# Nanobody replacements against the chemotaxis protein CheW

The target, CheW from Gluconobacter: MSQILIFSSNNQEYSIDIRCVKEIRNWINSTPVPDSSEFLEGIINIRGSVIPLIDFSKKINASGMKHEKKAIIVVEGNNKIISFSVEDVLEILDFEQENLKDFSNLNLNENCSFFEGIINLENRNIFKIDESLFIKDCIHGD

The starting nanobody, numbered sequentially along its chain: DVQLVESGGGLVQPGGSLRLSCAASESPHVMLRMAWYRQGPGEQRELVAVIRFSGGANYADSVKGRFTISRDNAKNMVYLLMSNLRPEDTAVYYCNRYKGGPWGQGTQVTVSS

Predicted structure:
Amino acid sequence: MSQILIFSSNNQEYSIDIRCVKEIRNWINSTPVPDSSEFLEGIINIRGSVIPLIDFSKKINASGMKHEKKAIIVVEGNNKIISFSVEDVLEILDFEQENLKDFSNLNLNENCSFFEGIINLENRNIFKIDESLFIKDCIHGD
Amino acid sequence: DVQLVESGGGLVQPGGSLRLSCAASESPHVMLRMAWYRQGPGEQRELVAVIRFSGGANYADSVKGRFTISRDNAKNMVYLLMSNLRPEDTAVYYCNRYKGGPWGQGTQVTVSS
Repeated sequence: MSQILIFSSNNQEYSIDIRCVKEIRNWINSTPVPDSSEFLEGIINIRGSVIPLIDFSKKINASGMKHEKKAIIVVEGNNKIISFSVEDVLEILDFEQENLKDFSNLNLNENCSFFEGIINLENRNIFKIDESLFIKDCIHGD
Repeated sequence: DVQLVESGGGLVQPGGSLRLSCAASESPHVMLRMAWYRQGPGEQRELVAVIRFSGGANYADSVKGRFTISRDNAKNMVYLLMSNLRPEDTAVYYCNRYKGGPWGQGTQVTVSS
């Protein structure tokens, strides 16, 4: 049994292991970085530390209407710290590994490389993020 | 587990207003989806209002248009502004995580002439 932080973007629910989450805060403007990846909003200063701010919606290559960014989630893994902007942060839940449907049996393309699968819990379908792969993918895009 | 402290209750005349406050007493708990509940004499506890981290709110039909839930994430505070109070709003009001755990003492609101 593990705990996951559930957040939303583009009318979808996503989750990440709570153990990697350092901070959750209201969205703030970032300083743009020249010649950077499409999904990098910029850099932000959190208590003296300069960290990248990733646009989660752009990172997952979501199409559709632009959504208002309301929250920032700061995560740490593999001795790296990043942050990403989302529409809202919803709750922390326990989940059972048995409820995770692996993407290996779905015909999905490379745009889902950091998703472990989908958690089906009651009437909710929640994409599960592999935090190590997500952080690695965000850093390499810089 | 989070300790939540409710305050701001009191005795008020019908048509009056009160502002309730909810503070988290322990760190590092992040107040995410938060709610106000109330329990009247001999009643079961009922949901009054819910607020998401981003500020989006939903209300029970009985209080819609009269109550406003709000939050200050920097201060880890949640509020309930109650306007146009009625005798049936008399209850102990509780703050908690939405569908969450242990209850505090609550704060008594009494609407009486």

Every structure and binding outcome described here came from computational prediction, not measurement.

## Mutant 1: F53K+S54H

In the binder's CDR2, Phe53 rested against target Ile24, Arg25, Ala71 and Val89, while Ser54 touched target Lys70 and hydrogen-bonded to Asp88. Replacing both was predicted to be strongly deleterious, so the starting design remained the baseline. No reliable complex emerged. A charged lysine probably suited the largely nonpolar site poorly, though the histidine may have contributed.

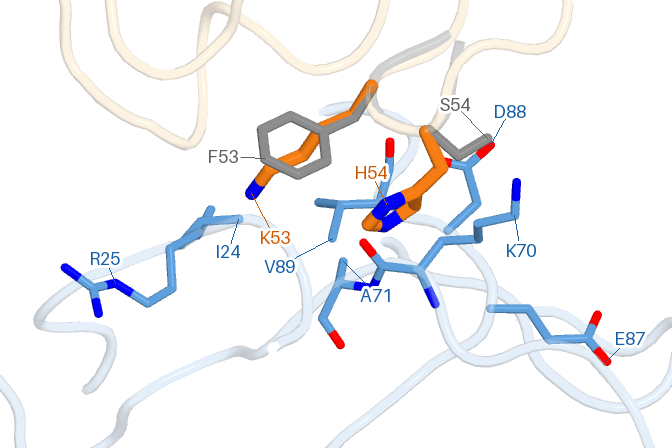
F53K+S54H overlaid on the earlier pose near target Ile24, Asp88 and Val89, with old side chains gray, new ones orange and target residues blue. Here and below, any dashes link polar atoms that lie close in one sampled model; the discussion ignores those that don't recur across predictions.

## Mutant 2: R52E

Binder Arg52, in CDR2, formed a salt bridge with target Asp88. Reversing its charge was predicted to be strongly beneficial, and this mutant became the baseline. Glu52 gave up the salt bridge and put a negative charge near Asp88, which would ordinarily be unfavorable. The contacts did not explain the gain.

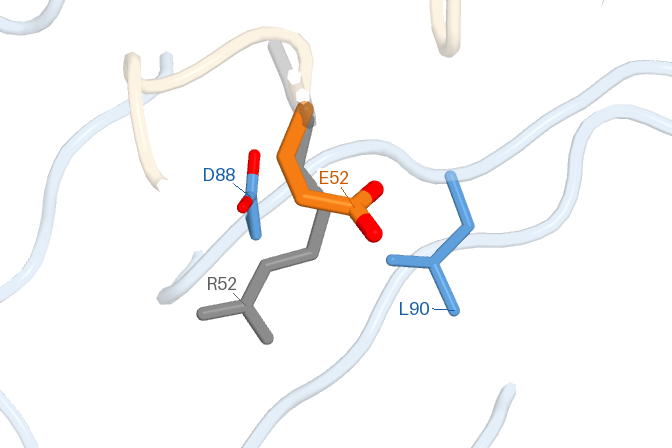
R52E beside target Asp88 and Leu90.

## Mutant 3: L32P+Y98W

Binder Leu32, in CDR1, lay along the target strand from Val89 to Ile92, whereas Tyr98, in CDR3, had no consistent partner. The prediction for this pair was beneficial, and both replacements were carried forward.

Pro32 contacted target Leu5, Glu91 and Ile92, and Trp98 only grazed Glu91. Elsewhere, binder Val30 reached target Ile18, binder Arg97 met target Ile92, and binder Lys99 formed a salt bridge with target Glu122. Proline restricts the backbone and may have settled CDR1 against the nonpolar surface, but neither replacement could be credited alone.

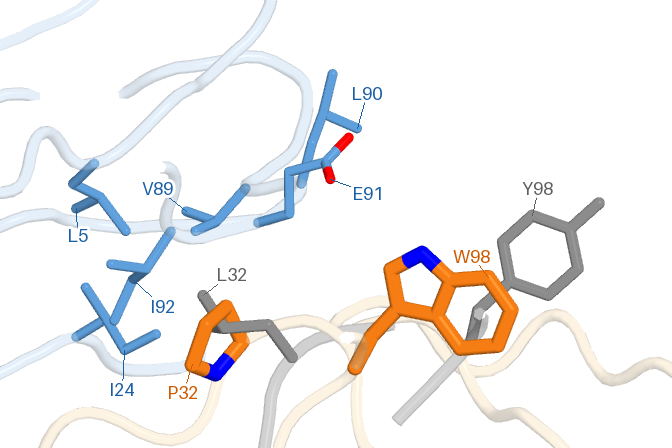
L32P+Y98W with target Leu5, Ile24 and Val89 through Ile92.

## Mutant 4: F53Y+R97I

Binder Phe53 occupied its site by target Ile24 and Val89, and Arg97, in CDR3, leaned on target Ile92. These replacements were predicted to be deleterious and were dropped.

Tyr53 kept the ring's contacts and added hydrogen bonds to the backbone of target Arg25 and Asn26. Ile97 still touched Ile92, but binder Lys99 lost its salt bridge to target Glu122. That loss may have mattered, and new hydrogen bonds need not repay the cost of stripping water from a hydroxyl.

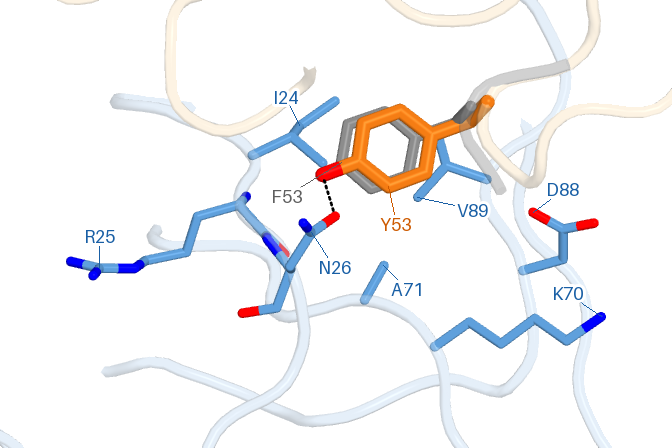
F53Y among target Ile24, Arg25, Asn26, Ala71 and Val89.

## Mutant 5: S54R+W98N

Binder Ser54 touched target Lys70 and hydrogen-bonded to Asp88, while binder Trp98 merely brushed target Glu91. Changing the two together was predicted to be beneficial, giving a new baseline.

Arg54 formed a salt bridge with target Glu68, hydrogen-bonded to the Glu87 backbone and lay against Asp88. Asn98 hydrogen-bonded to the backbone of target Ile92. Binder Pro28, Pro32 and Arg33 gained contacts with target Lys22, Ile24 and Glu91, respectively, although binder Lys99 lost its salt bridge. A long cationic side chain plausibly suited the acidic patch, and a small amide the strand's backbone, but their contributions were not separated.

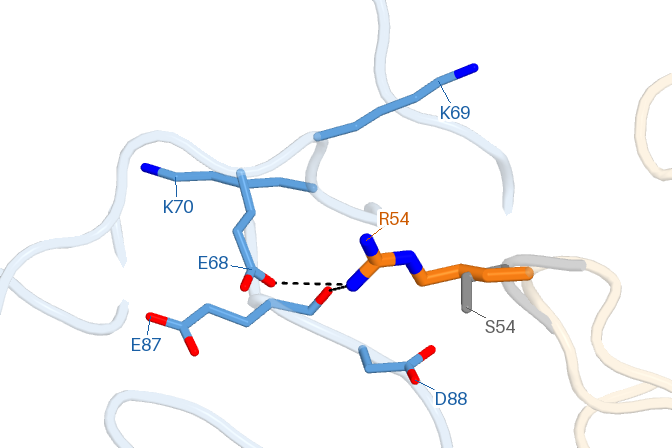
S54R with target Glu68, Lys70, Glu87 and Asp88.

## Mutant 6: P32L+F53R

Binder Pro32 sat against target Leu5, Ile24, Glu91 and Ile92, and Phe53 covered the neighboring site by target Ala71 and Val89. The predicted effect was strongly deleterious, and the baseline stood. The mutant had no dependable binding pose. Leucine had been accommodated at position 32 in the starting design, which cast more suspicion on a charged arginine in the ring's place, without proving it responsible.

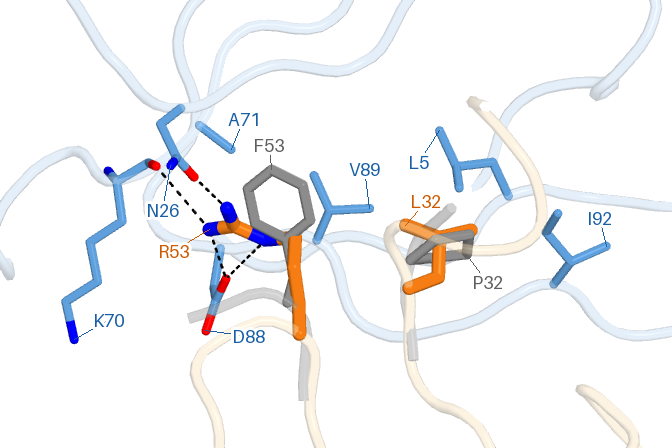
P32L+F53R near target Leu5, Ala71, Val89 and Ile92.

## Mutant 7: R33L+F53Y

Binder Arg33, in CDR1, made a backbone-to-backbone hydrogen bond with target Leu90 and a salt bridge with Glu91. Binder Phe53 still lay against target Ile24 and Val89. This combination was rejected after being predicted to be strongly deleterious. No convincing pose was found. Since Tyr53 had been compatible with a defined complex in mutant 4, losing the arginine seemed the likelier cause.

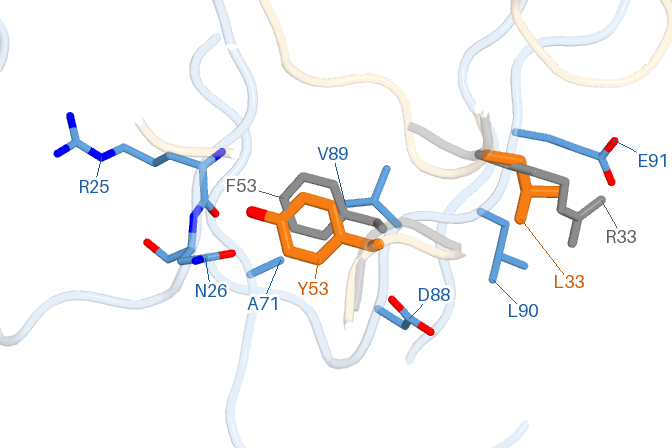
R33L+F53Y superimposed on the earlier pose, with target Arg25, Val89, Leu90 and Glu91.

## Mutant 8: P28L+R54A

Binder Pro28, in CDR1, touched target Lys22, and Arg54 engaged target Glu68, Glu87 and Asp88. The pair was predicted to be deleterious and was not kept.

Leu28 had no lasting contact, and Ala54 only skimmed target Lys70 and Asp88. Binder His29 gained target Glu23, while binder Phe53 took over from framework Asn73 in packing against target Asn26. Alanine cannot replace arginine's salt bridge or side-chain hydrogen bonding, a plausible cost, although Leu28 could share the blame.

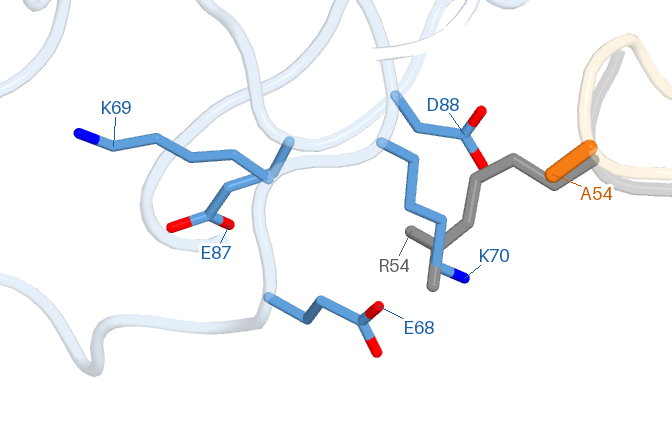
R54A near target Glu68, Lys70, Glu87 and Asp88.

## Mutant 9: R33L

Here only binder Arg33, the partner of target Leu90 and Glu91, was changed. The replacement was predicted to be strongly deleterious, leaving the baseline unchanged. No trustworthy complex was obtained, so R33L sufficed for a loss like that of mutant 7. Leucine can still make backbone hydrogen bonds, which pointed to the side chain, probably its pairing with Glu91, as the missing support.

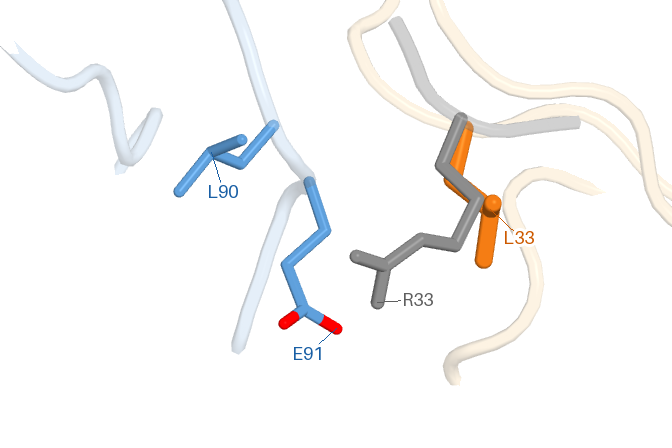
R33L placed on the earlier pose beside target Leu90 and Glu91.

## Mutant 10: N98E

Binder Asn98 hydrogen-bonded to the backbone of target Ile92. Glutamate there was predicted to be deleterious, so asparagine stayed. Glu98 made no persistent contact with the target. Its carboxylate cannot donate a hydrogen bond as an amide can, and its charge may have been unwelcome near target Glu91.

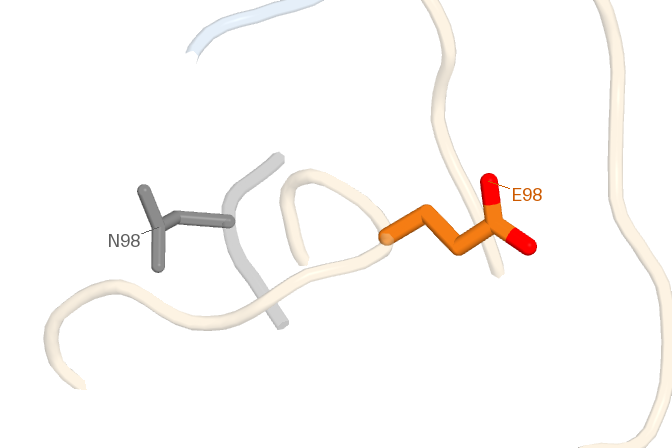
N98E with the old binder overlaid on the new pose and no target residue near enough to draw.

## Mutant 11: P28Q+F53L

Binder Pro28 rested on target Lys22, and Phe53 on target Ile24, Arg25, Ala71 and Val89. Together the replacements were predicted to be strongly deleterious, and neither was retained. The binder's position became uncertain. Leucine is nonpolar but lacks a broad, flat ring, so shape may have mattered at position 53, though an effect of Gln28 could not be excluded.

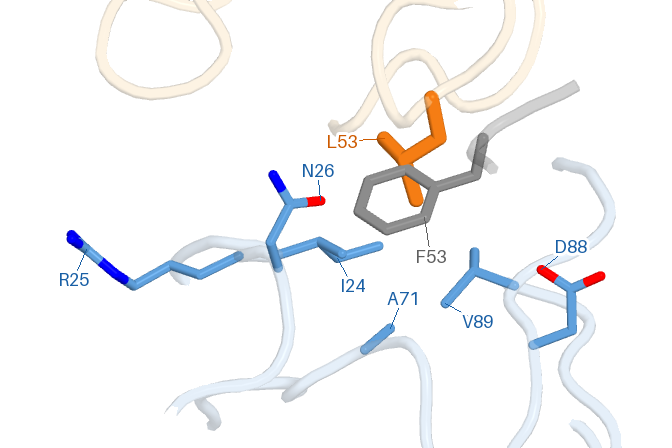
F53L among target Ile24, Arg25, Ala71 and Val89.

## Mutant 12: P28R

Binder Pro28, next to target Lys22, was now replaced alone. Arginine was predicted to be strongly deleterious and was discarded. Arg28 made only glancing contact with Lys22. Repulsion between the positive charges was a reasonable explanation.

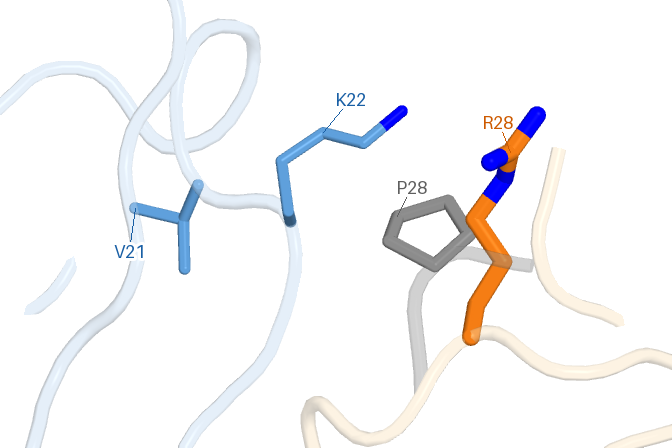
P28R beside target Val21 and Lys22.

## Mutant 13: H29K+P32K

In CDR1, binder His29 lightly touched target Lys22, Glu23 and Ile24, while Pro32 nestled against target Leu5, Ile24, Glu91 and Ile92. Introducing two lysines had a strongly deleterious predicted effect, and the baseline held. No credible pose remained. Lys32 would have brought charge into a mostly hydrophobic site, and Lys29 would have been near target Lys22, so either could have been costly.

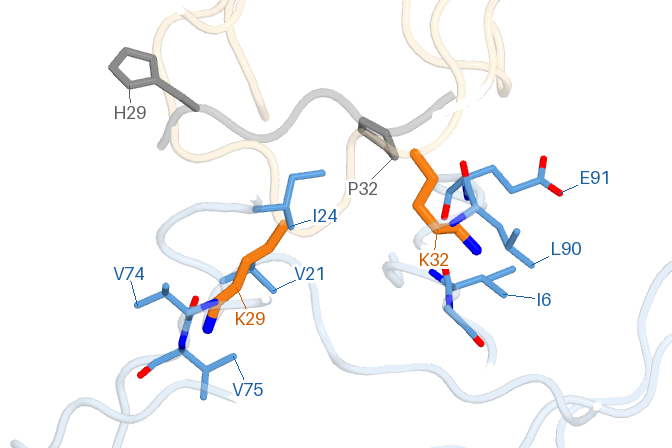
H29K+P32K mapped onto the earlier pose, with target Val21, Ile24, Leu90 and Glu91.

## Mutant 14: F53Y+R97P

Binder Phe53 contacted the patch around target Ile24 and Val89, and binder Arg97 contacted target Ile92. This mutant was predicted to be strongly deleterious and was set aside. It could not be placed reliably on the target. Tyr53 had retained a pose alongside Ile97, suggesting that proline, which lacks a backbone NH and constrains the chain, distorted the base of CDR3.

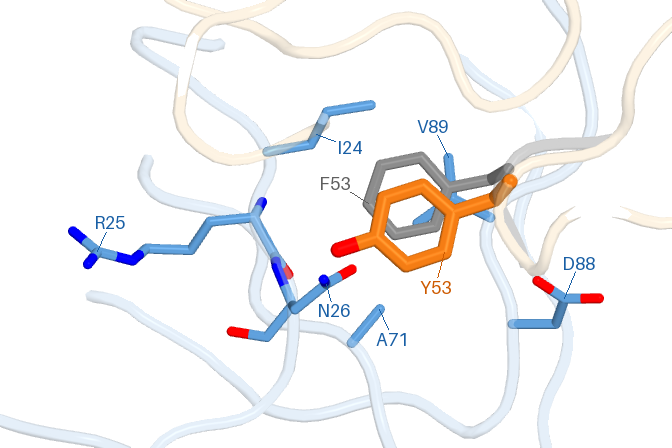
F53Y overlaid on the earlier pose, with target Ile24, Arg25, Asn26 and Val89.

## Mutant 15: P28V

Binder Pro28 again began in contact with target Lys22. Valine was predicted to be neutral, and the baseline kept its proline. Val28 had no stable contact, while binder His29 and Val30 both gained contact with target Glu23. The Lys22 contact thus appeared dispensable, consistent with Arg28 having introduced a penalty of its own.

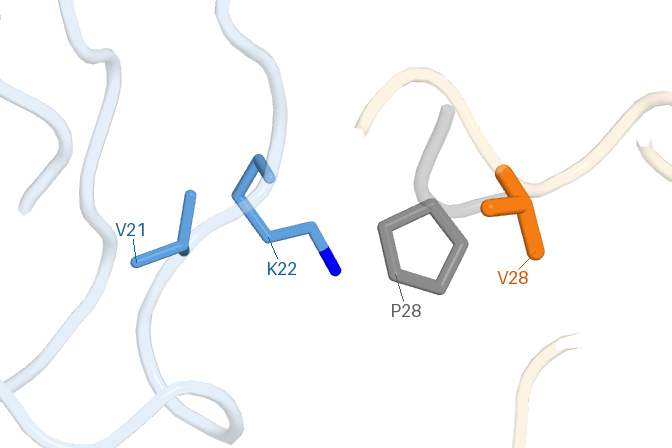
P28V beside target Val21 and Lys22.

## Mutant 16: P32H+R33T

Binder Pro32 filled the site by target Leu5, Ile24 and Ile92, and Arg33 held target Leu90 and Glu91. Replacing these neighbors was predicted to be strongly deleterious, so both were preserved. No well-defined complex resulted. Threonine, like leucine, could not supply the salt bridge to Glu91, and the bulkier, more polar histidine may have compounded the loss.

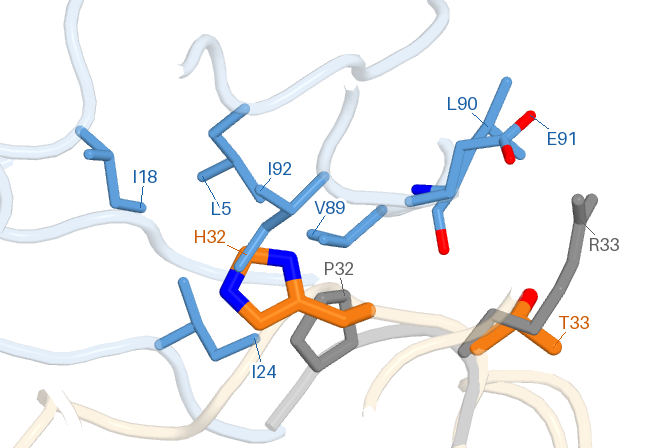
P32H+R33T superimposed on the earlier pose, with target Leu5, Ile24, Glu91 and Ile92.

## Mutant 17: V30G+R54A

Binder Val30, in CDR1, lay against target Val21 and Ile24, and Arg54 reached target Glu68, Glu87 and Asp88. Shortening both was predicted to be strongly deleterious, and the baseline was retained.

Gly30 lost regular contact with the target. Ala54 touched target Lys70 and Asp88, making a backbone hydrogen bond to the latter, but lacked the salt bridge. Binder Pro32 lost target Ile24, while binder His29 and Phe53 gained target Ile18 and Asn26, respectively. The drop exceeded that of mutant 8, which also carried R54A, hinting that glycine removed useful packing or loosened CDR1.

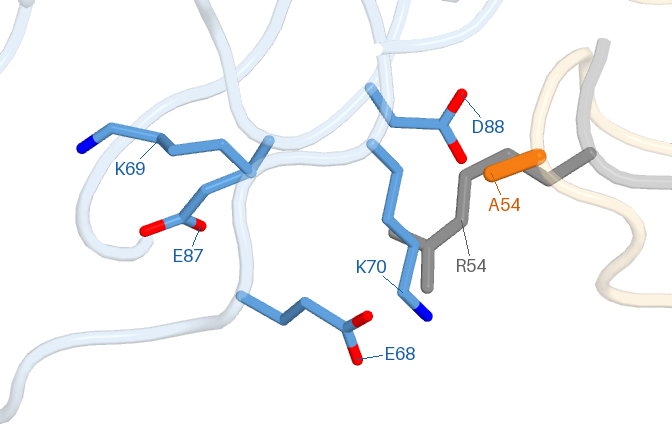
R54A with target Glu68, Lys70, Glu87 and Asp88.

## The final design and what CheW wants from a binder

Mutant 5 was the best design overall, differing from the start by L32P+R52E+S54R+Y98N. It had a confidently modeled interface and was predicted to bind far better than the starting nanobody.

Its sequence: DVQLVESGGGLVQPGGSLRLSCAASESPHVMPRMAWYRQGPGEQRELVAVIEFRGGANYADSVKGRFTISRDNAKNMVYLLMSNLRPEDTAVYYCNRNKGGPWGQGTQVTVSS

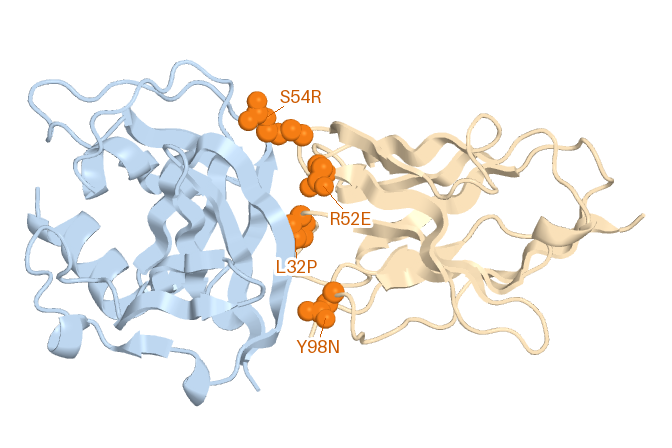
The whole final complex, with the target pale blue, the binder pale orange and the side chains that differ from the start as orange spheres.

The predictions favored nonpolar packing on target Leu5, Val21, Ile24, Ala71, Val89 and Ile92, supplied by binder Val30, Pro32 and Phe53. Every mutant that replaced Phe53 fared worse, although each also carried another replacement.

Around that core, they favored arginine at binder position 33, pairing with target Glu91 beside a backbone hydrogen bond to Leu90, and at position 54, reaching target Glu68. The evidence was firmer for Arg33, which was tested alone. Binder Arg97 and the small amide of Asn98 engaged target Ile92, and framework Asn73 hydrogen-bonded to target Asn26. Glutamate was strongly preferred over arginine at binder position 52, for reasons the contacts did not reveal, and position 28 accepted compact proline or valine.

Single replacements argued for avoiding arginine at binder position 28, leucine at 33 and glutamate at 98. Paired replacements suggested, less certainly, avoiding charge at 32 or 53, proline at 97, and very small side chains at 30 and 54.